Mutating a nanobody against a bacterial DNA methyltransferase

The starting design is a 126-residue nanobody that sits against a bacterial site-specific, adenine-specific DNA methyltransferase through two loops, CDR2 and CDR3. Every structure and binding outcome described here is a computational prediction, not a measurement.

Target sequence: MKYMGSKSRISKYIIPIIQQRIKDYDIKTYIEPFCGGCNIIDKIQCDTKIASDNHKYLIEIFKNLNRIQSLPDFITKEHYSKVRECFNKDLNTYPGWYIGAVGFLASYNGRFFDGGYSGVVCTKAGTERNYYDEARRNLLEQIPRLKDILFQCGDYEELYSDRIDCLFYCDIPYCGVKQYGTSKNFDYDRFWNWAEKMSEKNIVLVSEHKAPSGWDCIWEQEVKRTIDNNKRVKAVEKLFEIRE

Starting nanobody: QVQLQESGGGLVQAGGSLRLSCAASERTSSIKIMGWFRQGPGKEREFAAAIYLGPGDTYYADSVKGRFTISRDNDKNTVYLQMNSLKPDDTAVYYCAATSTFLRRRYGGGEDYYYWGQGTQVTVSS

Backbone model:
Amino acid sequence: MKYMGSKSRISKYIIPIIQQRIKDYDIKTYIEPFCGGCNIIDKIQCDTKIASDNHKYLIEIFKNLNRIQSLPDFITKEHYSKVRECFNKDLNTYPGWYIGAVGFLASYNGRFFDGGYSGVVCTKAGTERNYYDEARRNLLEQIPRLKDILFQCGDYEELYSDRIDCLFYCDIPYCGVKQYGTSKNFDYDRFWNWAEKMSEKNIVLVSEHKAPSGWDCIWEQEVKRTIDNNKRVKAVEKLFEIRE
Amino acid sequence: QVQLQESGGGLVQAGGSLRLSCAASERTSSIKIMGWFRQGPGKEREFAAAIYLGPGDTYYADSVKGRFTISRDNDKNTVYLQMNSLKPDDTAVYYCAATSTFLRRRYGGGEDYYYWGQGTQVTVSS
Repeated sequence: MKYMGSKSRISKYIIPIIQQRIKDYDIKTYIEPFCGGCNIIDKIQCDTKIASDNHKYLIEIFKNLNRIQSLPDFITKEHYSKVRECFNKDLNTYPGWYIGAVGFLASYNGRFFDGGYSGVVCTKAGTERNYYDEARRNLLEQIPRLKDILFQCGDYEELYSDRIDCLFYCDIPYCGVKQYGTSKNFDYDRFWNWAEKMSEKNIVLVSEHKAPSGWDCIWEQEVKRTIDNNKRVKAVEKLFEIRE
Repeated sequence: QVQLQESGGGLVQAGGSLRLSCAASERTSSIKIMGWFRQGPGKEREFAAAIYLGPGDTYYADSVKGRFTISRDNDKNTVYLQMNSLKPDDTAVYYCAATSTFLRRRYGGGEDYYYWGQGTQVTVSS
């Protein structure tokens, strides 16, 4: 699903690493505590798959996939603003899954009601392009891969601290990068302490720019990102696992 | 129910070598780790070596590192302990052990191993 910070470009490198560990260690349960748009977990093969996030409207989408086919193929800027007002004022005008769907699919870069309206634009050729409808169709195509996933809303430490024999893939907010919405004020010390403890009886893989002492970078990739029409900035995607 | 059978123990001169074997009675996909513990005269049982059956990663106690080598044959459900440069202090009953639990940093804890063999005596003469 359209989501800010999606790993879709590097999923082809991350997924084989996850899948090999599931095979080698005979893992029966795969967990993403920070599932975002579910663009990794929907491609993982495992007997039990669990996805969670602390963003309640994100999880409301995935818990109501049977209703997503009822989404309109067009949303006006005025309607987007009404749904955003419902969210901001904590009104009951729209169901949670619809607030979620509009907020992620109709916002620029999937920044939940913080990216501004991303709908219909006119191309240089004079044709119309509906970015909301493109994101909606992509979610519809994803649904068959999501139906066997267990979805939960909540804090990773509260949900999973008693788990053993699992593989956790943790895509946390990147340290030193501007964060939005529920990713603001992420407690990195709390997360890394939890991840170290969980690594005693689970496999824990973390996507981040930096890790504490005692974690190995088991994979990295330079990725060229276009900031404007003529500039590319290198970024390094990294995957960490605790040292033996 | 898994049963472990050790073999290959015996008497050897200091500096010599022995190879221990441990066969599991039947294949089970639930076993993740097999290893060796040892108990010397008047001593507590201690970890010696372990191997992950899937990836083949190996782990050793400091007292045996560089001298002992653990390996596996998954087709035979068997693990081996090659013991080289043996010392009188290596004299012990060697126990095969197995667990179905994923362990990253606790391979030497006997409490995490659920299946045990009867043990095989290794005696290293001076």

Residues are numbered sequentially along each chain, not by an antibody scheme. The nanobody's CDR2 gathers around the target's Tyr25, while CDR3 lies across target residues 196 to 203 and reaches Asp165 and the C-terminal tail. All mutations are in the nanobody, and each round is built on, and compared with, the best design so far.

Round 1 makes Lys32Asn, Pro55Ile and Tyr113Asn. Lys32, in CDR1, grazes target Tyr25 and Asp26, Pro55 in CDR2 rests on Tyr25, and Tyr113 in CDR3 has no lasting contact. The set is predicted to weaken binding and is dropped. The nanobody docks differently, with Asn32 against target Ile164 and Ile55 against target Arg163, and no single mutation can be blamed.

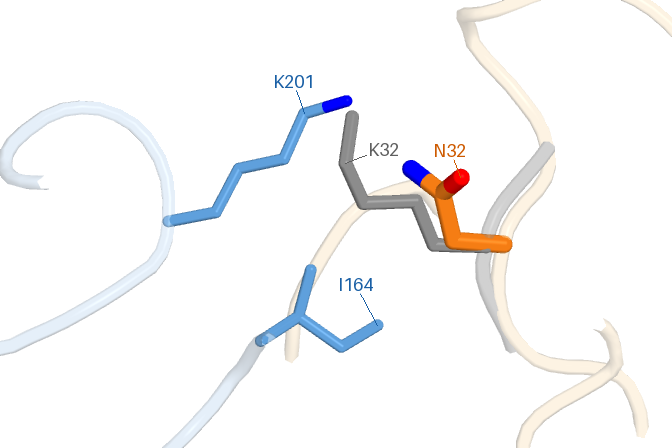
Lys32Asn with target Ile164 and Lys201; close-ups show old side chains in gray, new ones in orange and target residues in blue. Throughout, dashed lines are the polar contacts of just the one model drawn; the discussion ignores those that don't recur across predictions.

Round 2 combines Asp57Phe, Phe102Glu and Arg104Trp. Asp57 hydrogen-bonds to target Tyr25, and Phe102 lies against target Tyr25, Lys201, Asn202 and Ile203. Arg104 forms salt bridges with target Glu241 and Glu244. Predicted binding weakens sharply, and no reliable pose emerges. Putting a charge into a partly hydrophobic site is a plausible cause, as is losing the polar links.

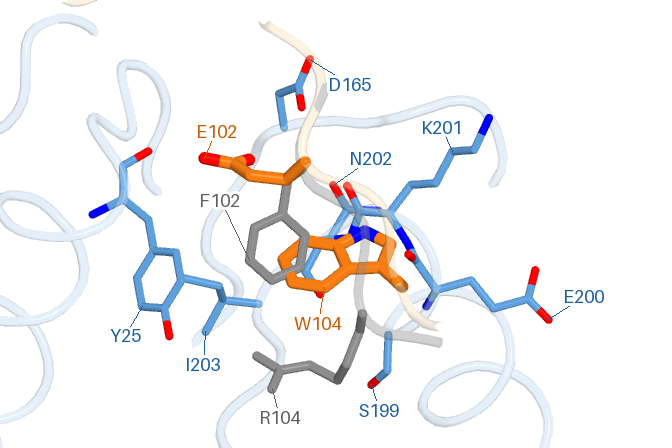
Arg104Trp and Phe102Glu with target Tyr25, Asp165 and residues 199 to 203.

Round 3 tests Tyr52Ile alone, replacing a CDR2 ring that leans on target Tyr25. This is predicted to weaken binding, and the placement becomes uncertain. A shorter, branched side chain probably cannot reproduce the broad contact between two aromatic residues.

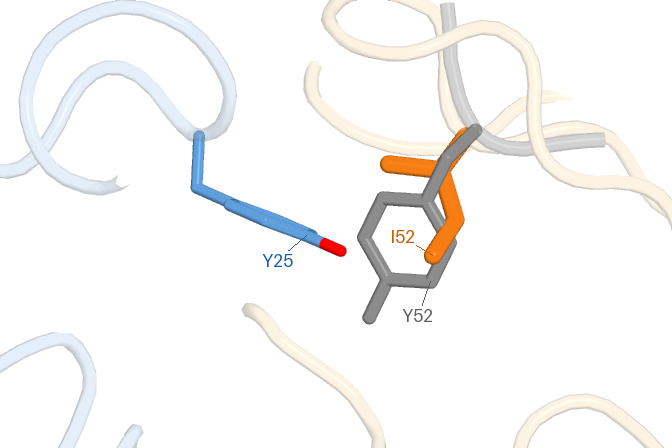
Tyr52Ile with target Tyr25.

Round 4 brings Tyr59Trp, Tyr107Leu and Asp112Phe. Tyr59 hydrogen-bonds to target Glu244, Tyr107 has no persistent partner, and Asp112 pairs with target Lys201. Together they are predicted to weaken binding greatly, leaving no dependable pose. Phenylalanine cannot form the salt bridge, which may be part of the cost.

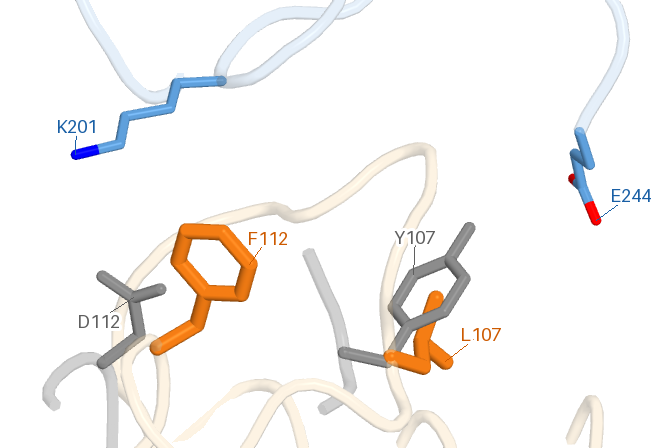
Asp112Phe and Tyr107Leu with target Lys201 and Glu244.

Round 5 introduces Tyr52Met, Pro55Tyr and Arg104His, changing two residues that touch target Tyr25 and the arginine that reaches the acidic tail. The modelled binding is much weaker, with no trustworthy docking. Given round 3, losing Tyr52 is a likely contributor.

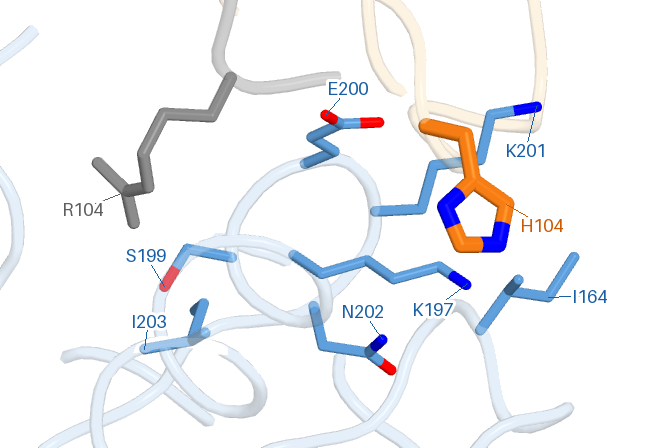
Arg104His with target Ile164, Lys197 and residues 199 to 203.

Round 6 tries Pro55Gly, Phe102Glu and Arg105Glu. The first two positions share target Tyr25, while Arg105 forms a salt bridge with target Glu196 and touches Ile242. A large weakening is predicted, and the nanobody finds no convincing position. Two new carboxylates near the target's Asp165 and Glu196 could well be repelled.

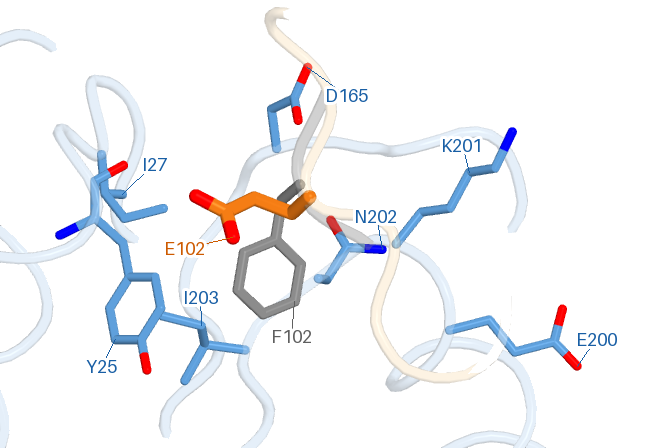
Phe102Glu with target Tyr25, Ile27, Asp165 and residues 200 to 203.

Round 7 makes Pro55Ile, Phe102Ile and Asp112Ala, altering two contacts with target Tyr25 and the charged partner of target Lys201. The combination is predicted to weaken binding. Ile55 covers target Asp24 and Tyr25. Ile102 keeps the backbone hydrogen bond that Phe102 makes to target Asp165, but leaves Tyr25. Ala112 loses the salt bridge, one possible reason for the decline.

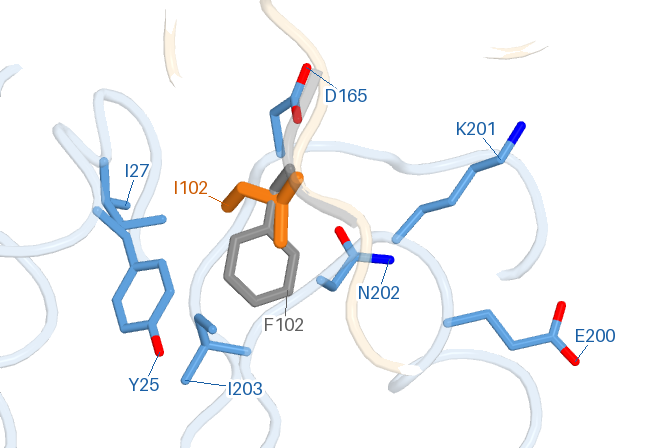
Phe102Ile with target Tyr25, Ile27, Asp165 and residues 200 to 203.

Round 8 applies Gly54Asp, Pro55Leu and Leu103Thr. Gly54 brushes target Asp24, Pro55 meets target Tyr25, and Leu103 rests on target Lys201. Binding is predicted to weaken substantially, and the pose is unresolved. An aspartate near the target's Asp24 and Asp26 may bring like charges together.

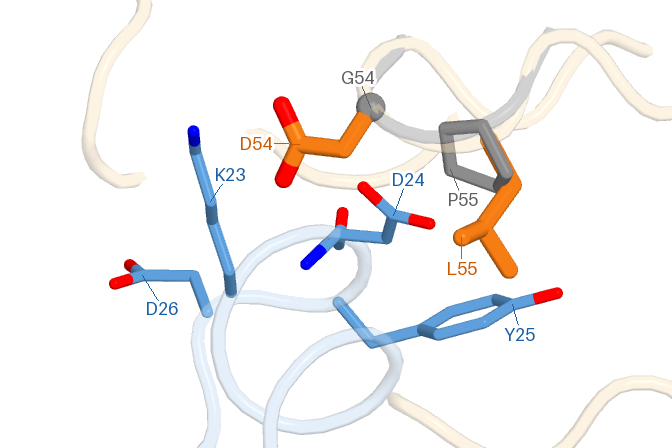
Pro55Leu and Gly54Asp with target residues 23 to 26.

Round 9 isolates Pro55Ile, at the contact with target Tyr25. Predicted binding is essentially unchanged, so the starting design stays. Ile55 adds contact with target Asp24, while the nanobody's Arg104 slips off target Ile242. The setbacks in rounds 1 and 7 therefore probably involve the accompanying mutations.

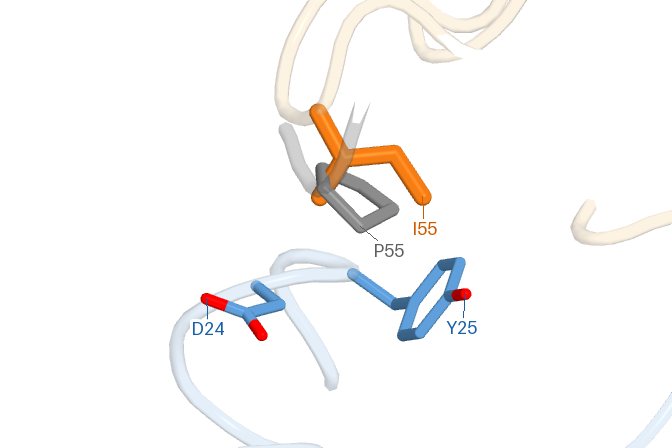
Pro55Ile with target Asp24 and Tyr25.

Round 10 joins Arg104Asn, Gly108Ser and Asp112Glu. Arg104 pairs with target Glu241 and Glu244, Gly108 has no regular contact, and Asp112 pairs with target Lys201. The trio is predicted to strengthen binding and becomes the best design so far. Asn104 hydrogen-bonds to the target backbone at Ser199 and Ile242 and preserves the backbone-to-backbone bond with Glu200. Glu112 keeps the salt bridge, Ser108 stays free, and the nanobody's Arg106 gains a salt bridge to target Glu200. A compact amide may suit this exposed backbone better than a long arginine, though the credit cannot be divided.

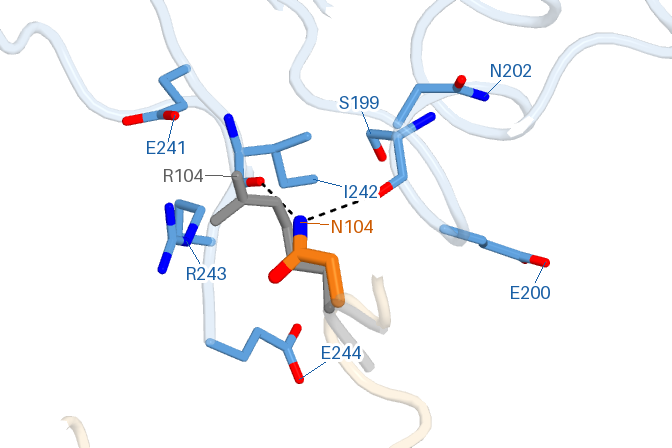
Arg104Asn with target Ser199, Glu200, Asn202 and residues 241 to 244.

Round 11 makes Gly54Thr, Tyr59Asn and Arg105Met. Gly54 skims target Asp24, and Tyr59 now only brushes the tail. Arg105 hydrogen-bonds to target Ser199 and touches Ile242 and Glu244. The prediction shows little change in binding, and the mutations are set aside. All three new residues make faint contact at most. The nanobody's Arg106 trades target Glu200 for Ile242, and its Lys32 bonds to the backbone of target Tyr25, so gains may offset losses.

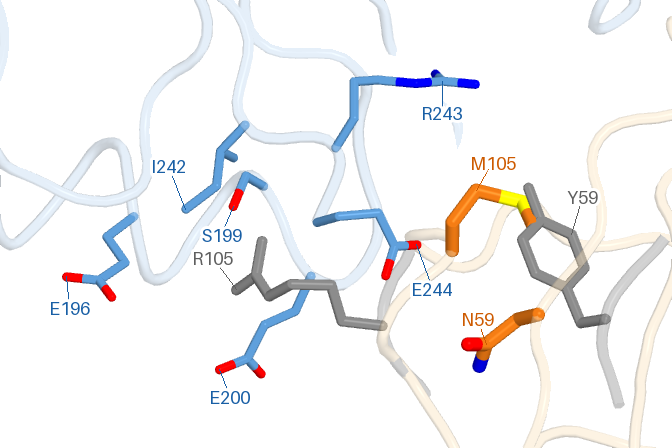
Arg105Met and Tyr59Asn with target Glu196, Ser199, Glu200 and residues 242 to 244.

Round 12 tests Pro55Asp, Thr101Ile and Glu112Ser. Pro55 now touches target Asp24 and Tyr25, Thr101 grazes target Ile164, Asp165 and Lys201, and Glu112 holds the salt bridge to Lys201. These are predicted to weaken binding severely, with no credible pose. Both removing that bridge and placing an acid beside target Asp24 could hurt.

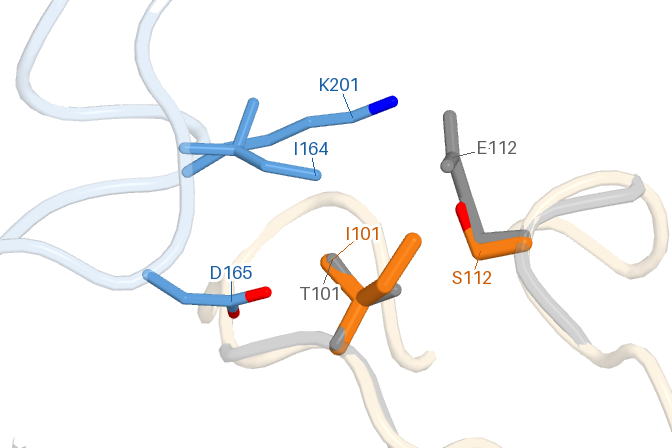
Thr101Ile and Glu112Ser with target Ile164, Asp165 and Lys201.

Round 13 combines Lys32Leu, Tyr52Val and Arg106Asn. Lys32 lightly touches target Tyr25 and Asp26, Tyr52 lies on Tyr25, and Arg106 pairs with target Glu200. Computed binding weakens markedly, and the docking is unreliable. Losing both the aromatic contact and a charge pair is a likely explanation.

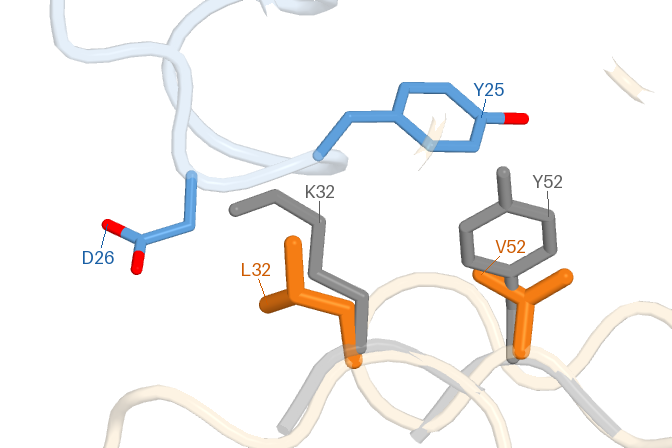
Lys32Leu and Tyr52Val with target Tyr25 and Asp26.

Round 14 brings Gly54Lys, Pro55Ile and Phe102Ile. Gly54 just reaches target Asp24, Pro55 covers Asp24 and Tyr25, and Phe102 spans target Tyr25, Asp165 and residues 201 to 203. The set is predicted to strengthen binding and is carried forward. Lys54 forms a salt bridge with target Asp26, hydrogen-bonds to the backbone of Lys23 and lies against Asp24. Ile55 keeps the proline's contacts, and Ile102 keeps the phenylalanine's except Tyr25, which also loses its bond to the nanobody's Asp57. A positive charge on this acidic patch is a plausible source of the gain, although it is never tested alone. Both isoleucines appeared in round 7, adding to the suspicion on Asp112Ala there.

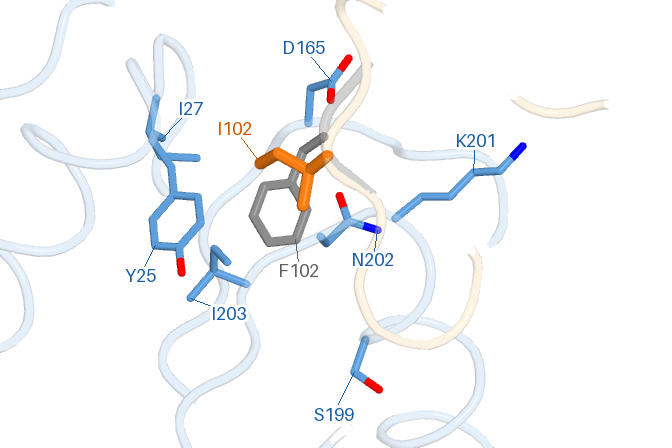
Phe102Ile with target Tyr25, Ile27, Asp165, Ser199 and residues 201 to 203.

Round 15 makes only Gly109Val, at a CDR3 position with no sustained target contact. It is predicted to strengthen binding and is kept. Val109 has no lasting partner either, so its own contacts do not explain the gain. Elsewhere, the nanobody's Thr101 settles on target Asp165, Glu112 lies against target Lys201, and Asn104 switches a hydrogen bond from target Asn202 back to Ile242. Replacing a flexible glycine may steady the loop.

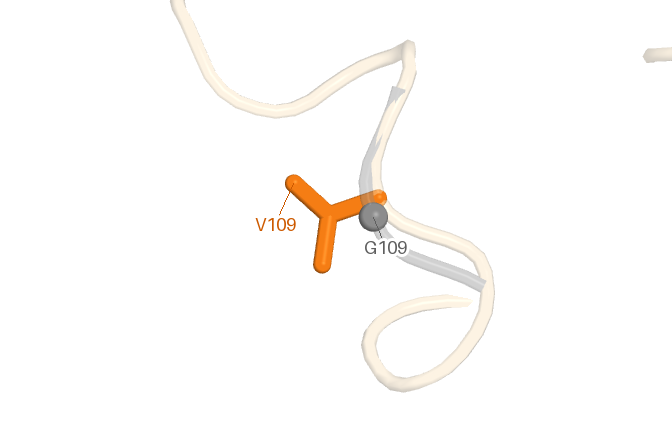
Gly109Val, with no target residue close enough to be drawn.

Round 16 tries Tyr52Leu, Tyr59Ser and Ile102Val. Tyr52 rests on target Tyr25, Tyr59 skims the tail, and Ile102 sits against target Asp165 and residues 201 to 203. A steep weakening of binding is predicted, without a reliable pose. As in round 3, removing the ring at position 52 is a likely cause, though the smaller valine may contribute.

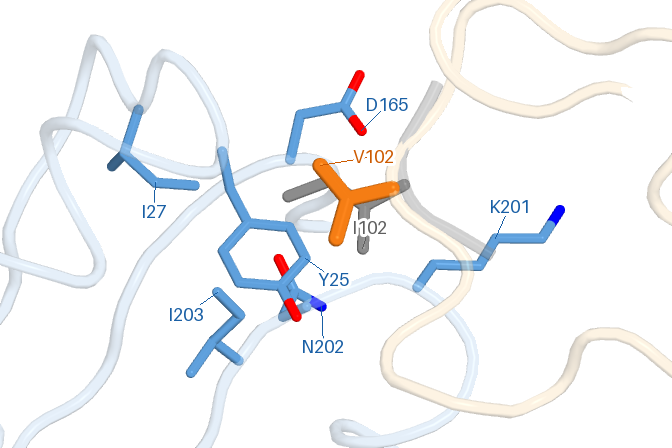
Ile102Val with target Tyr25, Ile27, Asp165 and residues 201 to 203.

The best design overall comes from round 15 and carries Gly54Lys, Pro55Ile, Phe102Ile, Arg104Asn, Gly108Ser, Gly109Val and Asp112Glu. It is predicted to bind much more strongly than the starting design, with moderate confidence in the modelled interface.

Final nanobody: QVQLQESGGGLVQAGGSLRLSCAASERTSSIKIMGWFRQGPGKEREFAAAIYLKIGDTYYADSVKGRFTISRDNDKNTVYLQMNSLKPDDTAVYYCAATSTILNRRYSVGEEYYYWGQGTQVTVSS

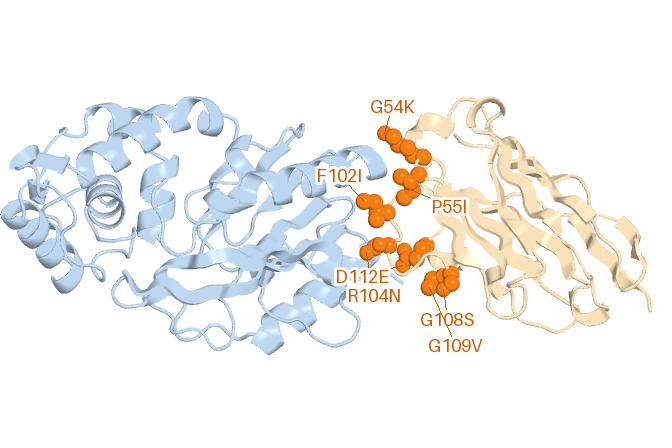
The whole final complex, with the target pale blue, the nanobody pale orange and side chains that differ from the start as orange spheres.

In CDR2, the predictions favor Tyr52 against the target's Tyr25, lysine at 54 beside its Asp24 and Asp26, and proline or isoleucine at 55. In CDR3, they favor isoleucine or phenylalanine at 102 against target Ile203, asparagine at 104 bonding to the target backbone, arginine at 106 facing target Glu200, valine at 109, and an acid at 112 for target Lys201. Arg105 reaches target Glu196 but appears more replaceable.

The predictions argue against replacing Tyr52 with an aliphatic residue, removing the charge at 112, or placing acids at 54, 55, 102 or 105. Of these warnings, only the first is backed by a mutation tested alone; the rest are inferred from combinations.